# Shaping a minibinder against SepF

SepF is a bacterial cell division protein, here from the Terrabacteria group.

Target sequence: MFGKRKKQERKIGSAFDRLLNYTFKKDEDMNTQLLDLADIVINNRPLLANFEEIASIGEVNHAISFLSGVVYALDGSVYRLGDETRLFATGKAFEDGTLKKYIKDFGIDE

Starting minibinder, 94 residues: DIEEDFKEIRRLLREALELLLEFVRTGDIEYLYEVYDVAKEVEEVIEDLRGELDFFYDDDYIDEGRSLAKKLSAGIKYMVITAQDLLEEAEEEN

The site on SepF is largely helical, with nonpolar L35, F66, V70 and A73 alongside N31, H62, Y72 and the loop residue D75. The binder meets it with helices 1 and 3. All structures and binding outcomes here come from a model, and none is measured. Each mutant is made from, and compared with, the best design so far, called the reference.

## The contact faces of helices 1 and 3

What happens when L17H, K71R and M79F replace binder residues resting against target V70, Y72 and F66, respectively? The mutant is predicted to bind far worse and cannot be placed reliably. Burying a polar histidine may be costly, but no single mutation can be blamed.

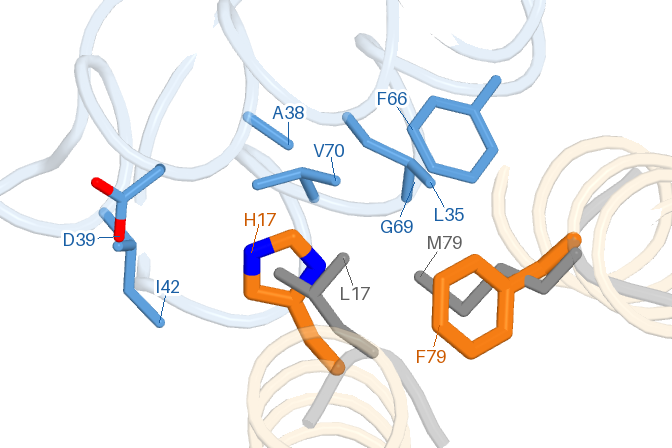
L17H and M79F near target F66 and V70, with old side chains gray, new ones orange and target residues blue. The close-ups each come from a single predicted structure, whose polar contacts are dashed; the discussion ignores those that don't recur across predictions.

Binder R14 hydrogen-bonds to the target's A73 backbone and touches its L74, so what does R14G do? It is predicted to be neutral. Glycine keeps neither contact, suggesting that they add little net benefit. The reference keeps R14.

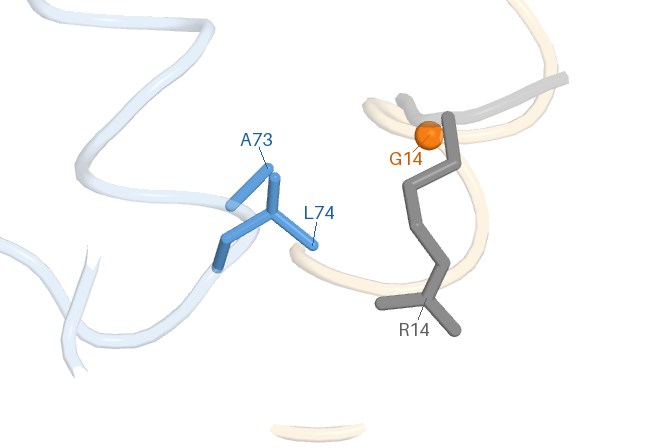
R14G beside target A73 and L74.

What about L68A, which shortens a leucine that only grazes target Y72? This mutant is a poorer predicted binder. Alanine makes no lasting contact, although binder M79 gains one with target G69. The leucine may help enclose the tyrosine or support the binder's fold.

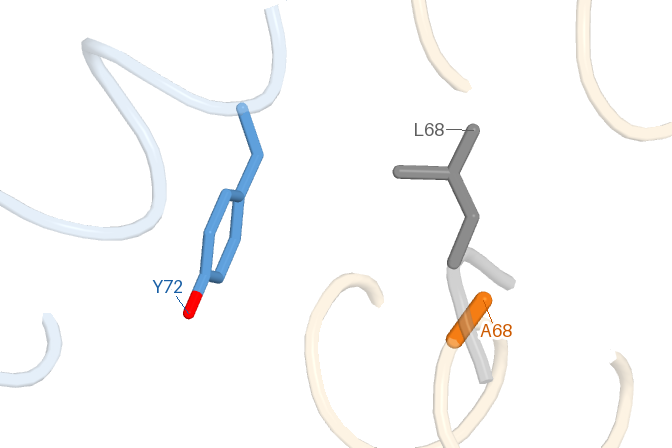
L68A beside target Y72.

Binder R10 lies against target A73 and forms a salt bridge with target D75. How does R10H fare? It is predicted to be severely damaging. Histidine still touches A73, but the salt bridge disappears, probably because this side chain is shorter and mostly uncharged.

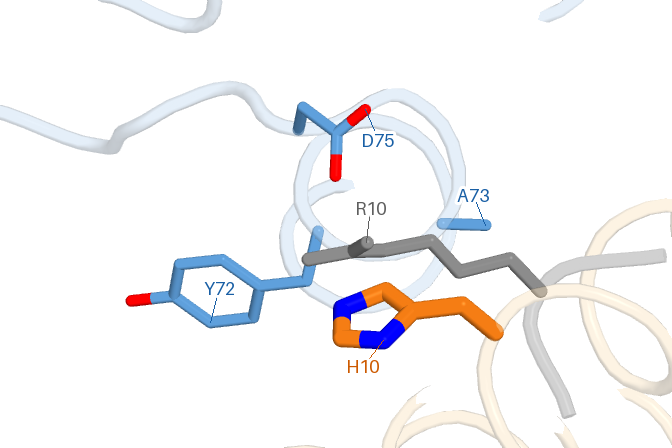
R10H with target Y72, A73 and D75.

Binder L72 leans on target Y72, so what follows from L72Q? The mutation is predicted to impair binding. Glutamine only brushes the ring, which probably prefers a nonpolar neighbor. Binder R14 also loses its hydrogen bond, while binder M79 and L86 gain contacts with target G69 and L35.

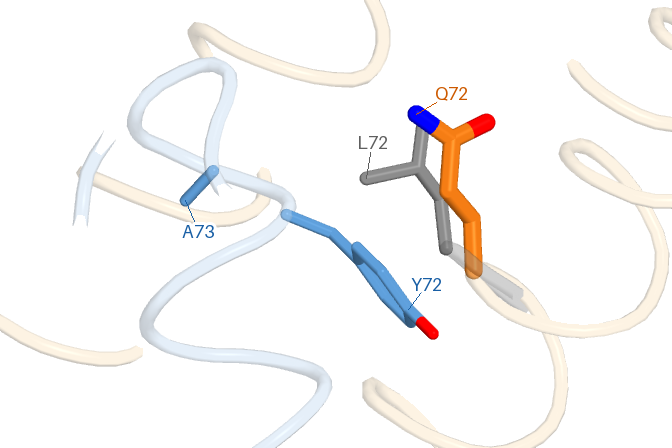
L72Q beside target Y72 and A73.

## Helix 3 beside target H62

Binder T82 nestles against target N31 and F66 and hydrogen-bonds to target H62. What does T82F bring? The mutant is predicted to bind far worse, with no dependable placement on SepF. A phenyl ring is probably too large for this space.

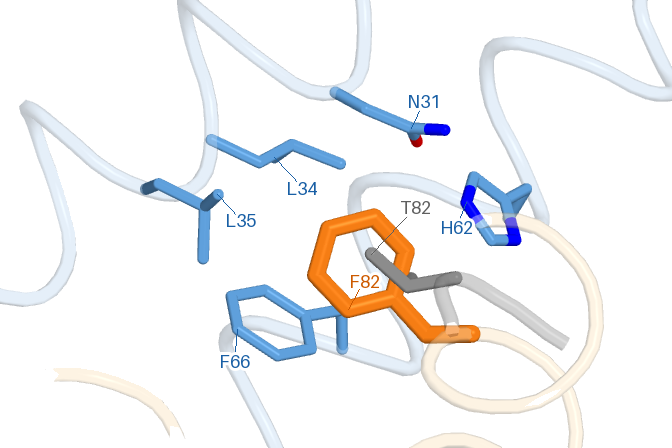
T82F among target N31, L35, H62 and F66.

What if T82N puts a polar amide among those same neighbors? This is predicted to be strongly deleterious, and the binder's position is again uncertain. Polarity alone seems insufficient, and threonine's compact, branched shape may matter.

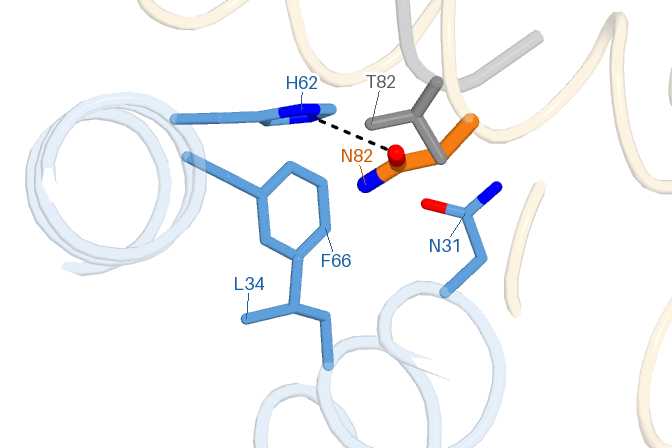
T82N among target N31, H62 and F66.

Next door, binder I81 hardly reaches target H62. How does I81K compare? It is predicted to bind better. Lysine makes fuller contact with the histidine, perhaps because its flexible chain can follow the ring while its polar tip stays in water. This mutant becomes the reference.

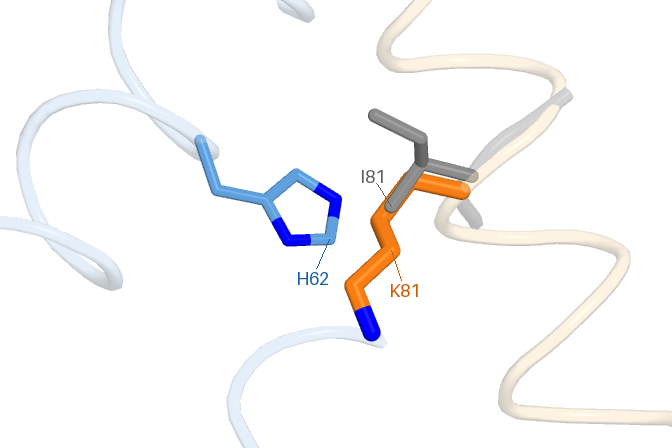
I81K beside target H62.

## Around target L35 and D29

Binder L20 touches target L35 and F66, binder L21 touches target L35 and D39, and binder E89 sits near the like-charged target D29. What comes of combining L20A, L21F and E89L? The result is a far poorer predicted binder with no trustworthy docking arrangement. Disturbed leucine packing may outweigh any relief of repulsion, though the effects cannot be separated.

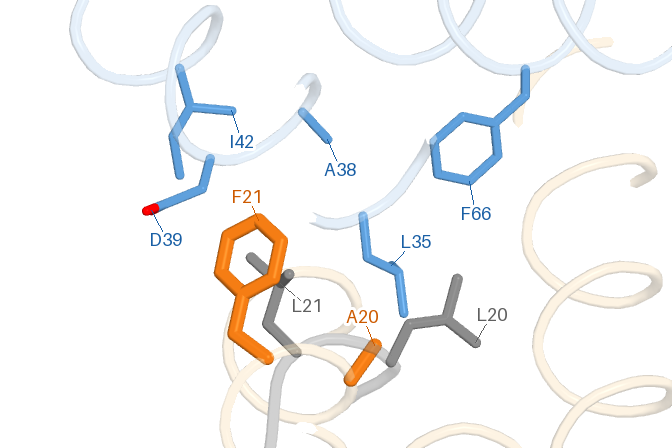
L21F and L20A near target L35, D39 and F66.

And R14Q, L20H and E89K, which alter two of those positions plus the arginine beside target A73 and L74? Together they are predicted to impair binding greatly. The binder sits differently: its Q14 hydrogen-bonds to target D29 and touches target N31 and L35, its H20 bonds to target H62, and its K89 finds no regular partner. Losing the nonpolar L20 is one possible cause.

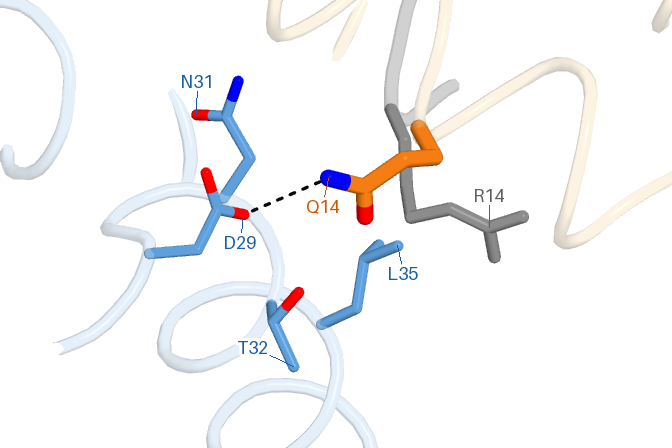
R14Q near target D29, N31 and L35, with the old binder overlaid on the new pose.

## Along the target helix from H62 to Y72

Binder A74 skims target S65. Does adding a charge through A74D matter? It is predicted to be tolerated, and the reference stands. Aspartate's contact is just as marginal, so its charge probably remains in water.

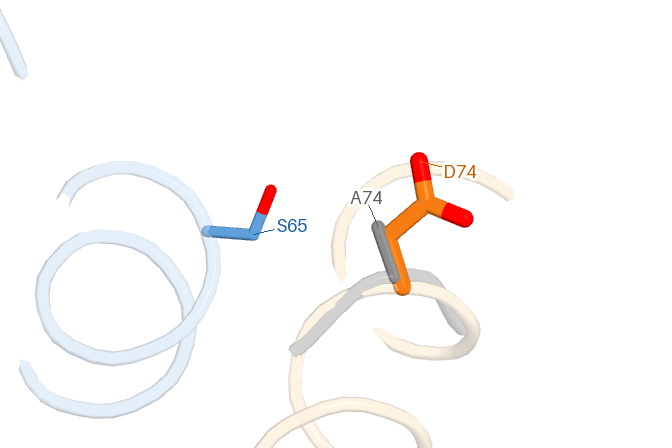
A74D beside target S65.

In this reference, binder T82 hydrogen-bonds to both target N31 and H62. What happens when T82V swaps its hydroxyl for a methyl? The mutant is predicted to bind worse. Valine fits against target N31, L35 and F66 but forms neither bond, a plausible cost in this setting. Binder L68 also loses contact with target Y72.

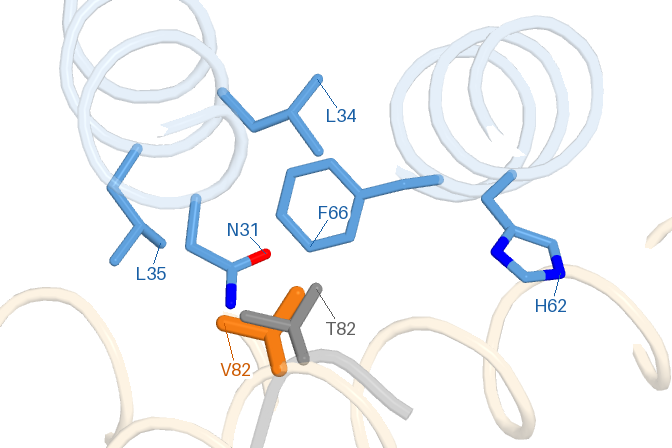
T82V among target N31, L35, H62 and F66.

Binder L72 meets target Y72, binder Y78 covers target H62, S65 and F66, and binder K81 flanks that same histidine. How do L72F, Y78R and K81R fare together? They are predicted to be highly damaging. All three keep their partners, so the contacts do not explain the loss.

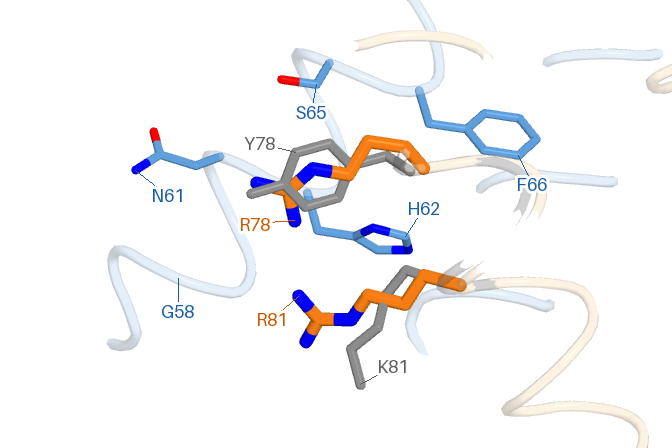
Y78R and K81R near target H62, S65 and F66.

What of D5L, L72M and A74D, which lie respectively off the interface, against target Y72 and just within reach of target S65? Predicted binding is essentially unchanged, and none is kept. Methionine holds the tyrosine contact, apparently an adequate nonpolar substitute. The other two gain no partners, while binder M79 reaches target G69.

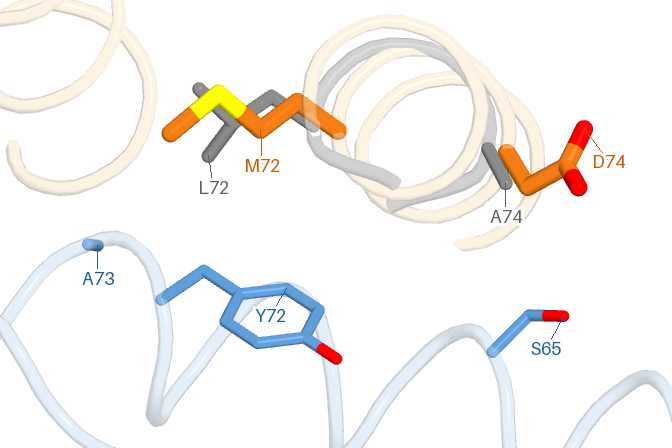
L72M and A74D with target S65, Y72 and A73.

Binder L17 contacts target F66 and V70, binder E44 has no target partner, and binder K71 lies along target Y72. What do L17V, E44A and K71E do? The set is predicted to be neutral and is not carried forward. Valine meets target I42 and V70, and glutamate still touches the tyrosine, suggesting that positive charge is dispensable there. Binder R10 and M79 gain contacts with target Y72 and G69, while binder K81 leaves target H62.

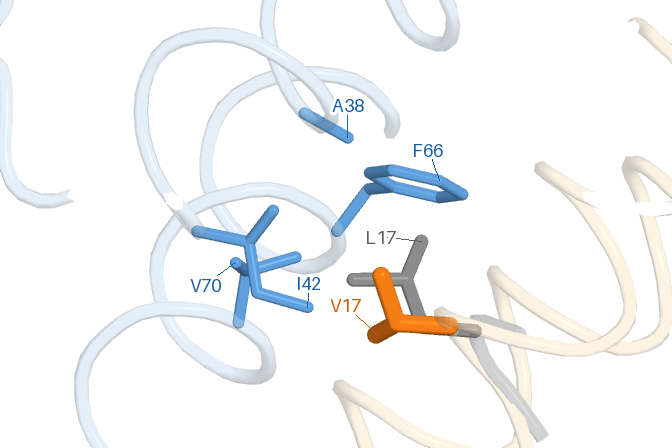
L17V among target A38, I42, F66 and V70.

Binder E43 lies off the interface, binder A74 skims target S65, and binder Y78 spans target H62, S65 and F66. What follows from E43L, A74D and Y78A? This mutant is a better predicted binder and becomes the reference. Binder A78 still touches S65 and F66, and a backbone hydrogen bond now links it to H62. Binder K71 gains a hydrogen bond to target Y72.

A smaller residue may let helix 3 settle more favorably. Since A74D alone is neutral and binder L43 stays off the target, Y78A is a tempting explanation, but no mutant isolates it.

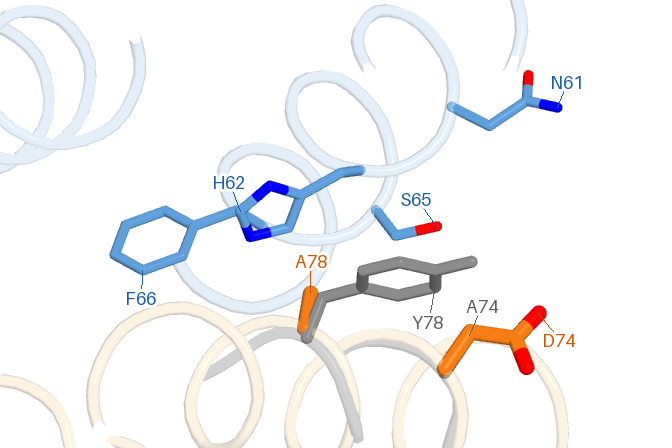
Y78A and A74D near target H62, S65 and F66.

With binder K81 lying against target H62, what does removing its charge through K81Q do? It is predicted to be tolerated, and lysine stays. Glutamine preserves the contact, suggesting that reach and flexibility count for more than charge.

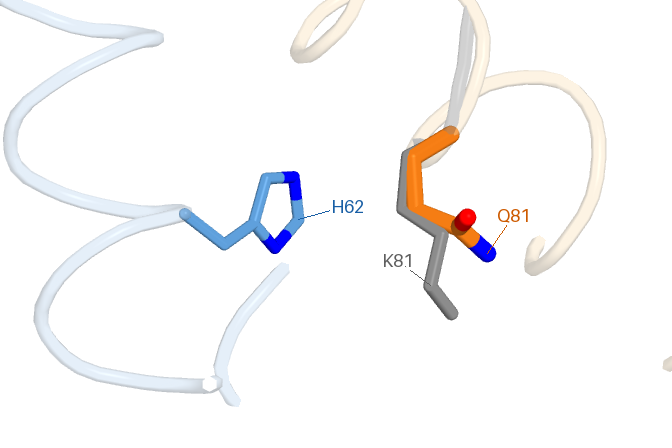
K81Q beside target H62.

Binder T82 still bonds to target N31 and H62, so how does T82V fare in this reference? Here it is predicted to be neutral, and threonine stays. Valine again touches target N31, L35 and F66 without those bonds. The hydrogen bonds of binder K71 and A78 vanish too, as does binder L17's contact with F66. The contacts do not explain this tolerance, but a mutation's predicted effect evidently depends on the surrounding sequence.

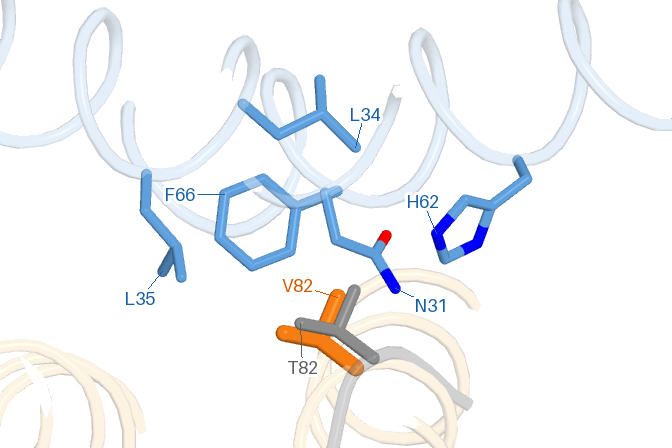
T82V with target N31, L35, H62 and F66.

## The whole interface

The best design carries E43L, A74D, Y78A and I81K, and is predicted to bind far better than the start, with a confidently modelled interface.

Final sequence: DIEEDFKEIRRLLREALELLLEFVRTGDIEYLYEVYDVAKEVLEVIEDLRGELDFFYDDDYIDEGRSLAKKLSDGIKAMVKTAQDLLEEAEEEN

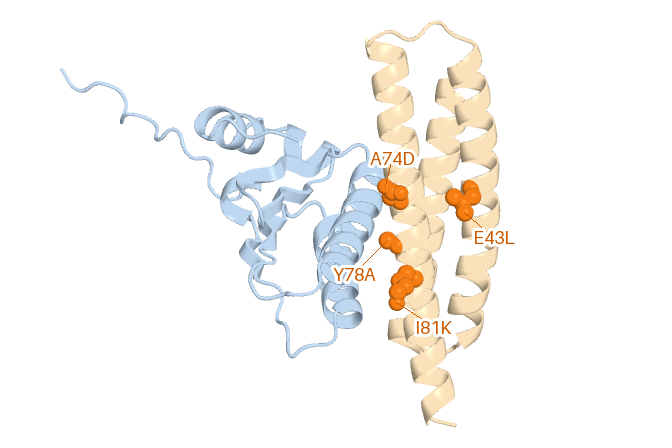
The final complex, with SepF pale blue, the binder pale orange and side chains that differ from the start as orange spheres.

What, then, does SepF want? On binder helix 1, the predictions favor arginine at position 10, reaching target D75, and a nonpolar stripe of L13, L17, L20, L21 and V24 across target A73, V70, F66 and L35. The side chain of binder R14 appears dispensable.

On binder helix 3, they favor substantial nonpolar residues at 68 and 72 around target Y72, and a long, flexible, polar residue at 81 beside target H62. The best design also sets its A78 and M79 against target F66 and bonds its D85 to target N31. Binder position 82 suits a small branched residue, with threonine more dependable than valine.

The predictions argue against histidine at binder position 10, alanine at 68, glutamine at 72, and phenylalanine or asparagine at 82. Histidine at 17 or 20, alanine at 20 and arginine at 78 also deserve caution, though they appear only alongside other mutations.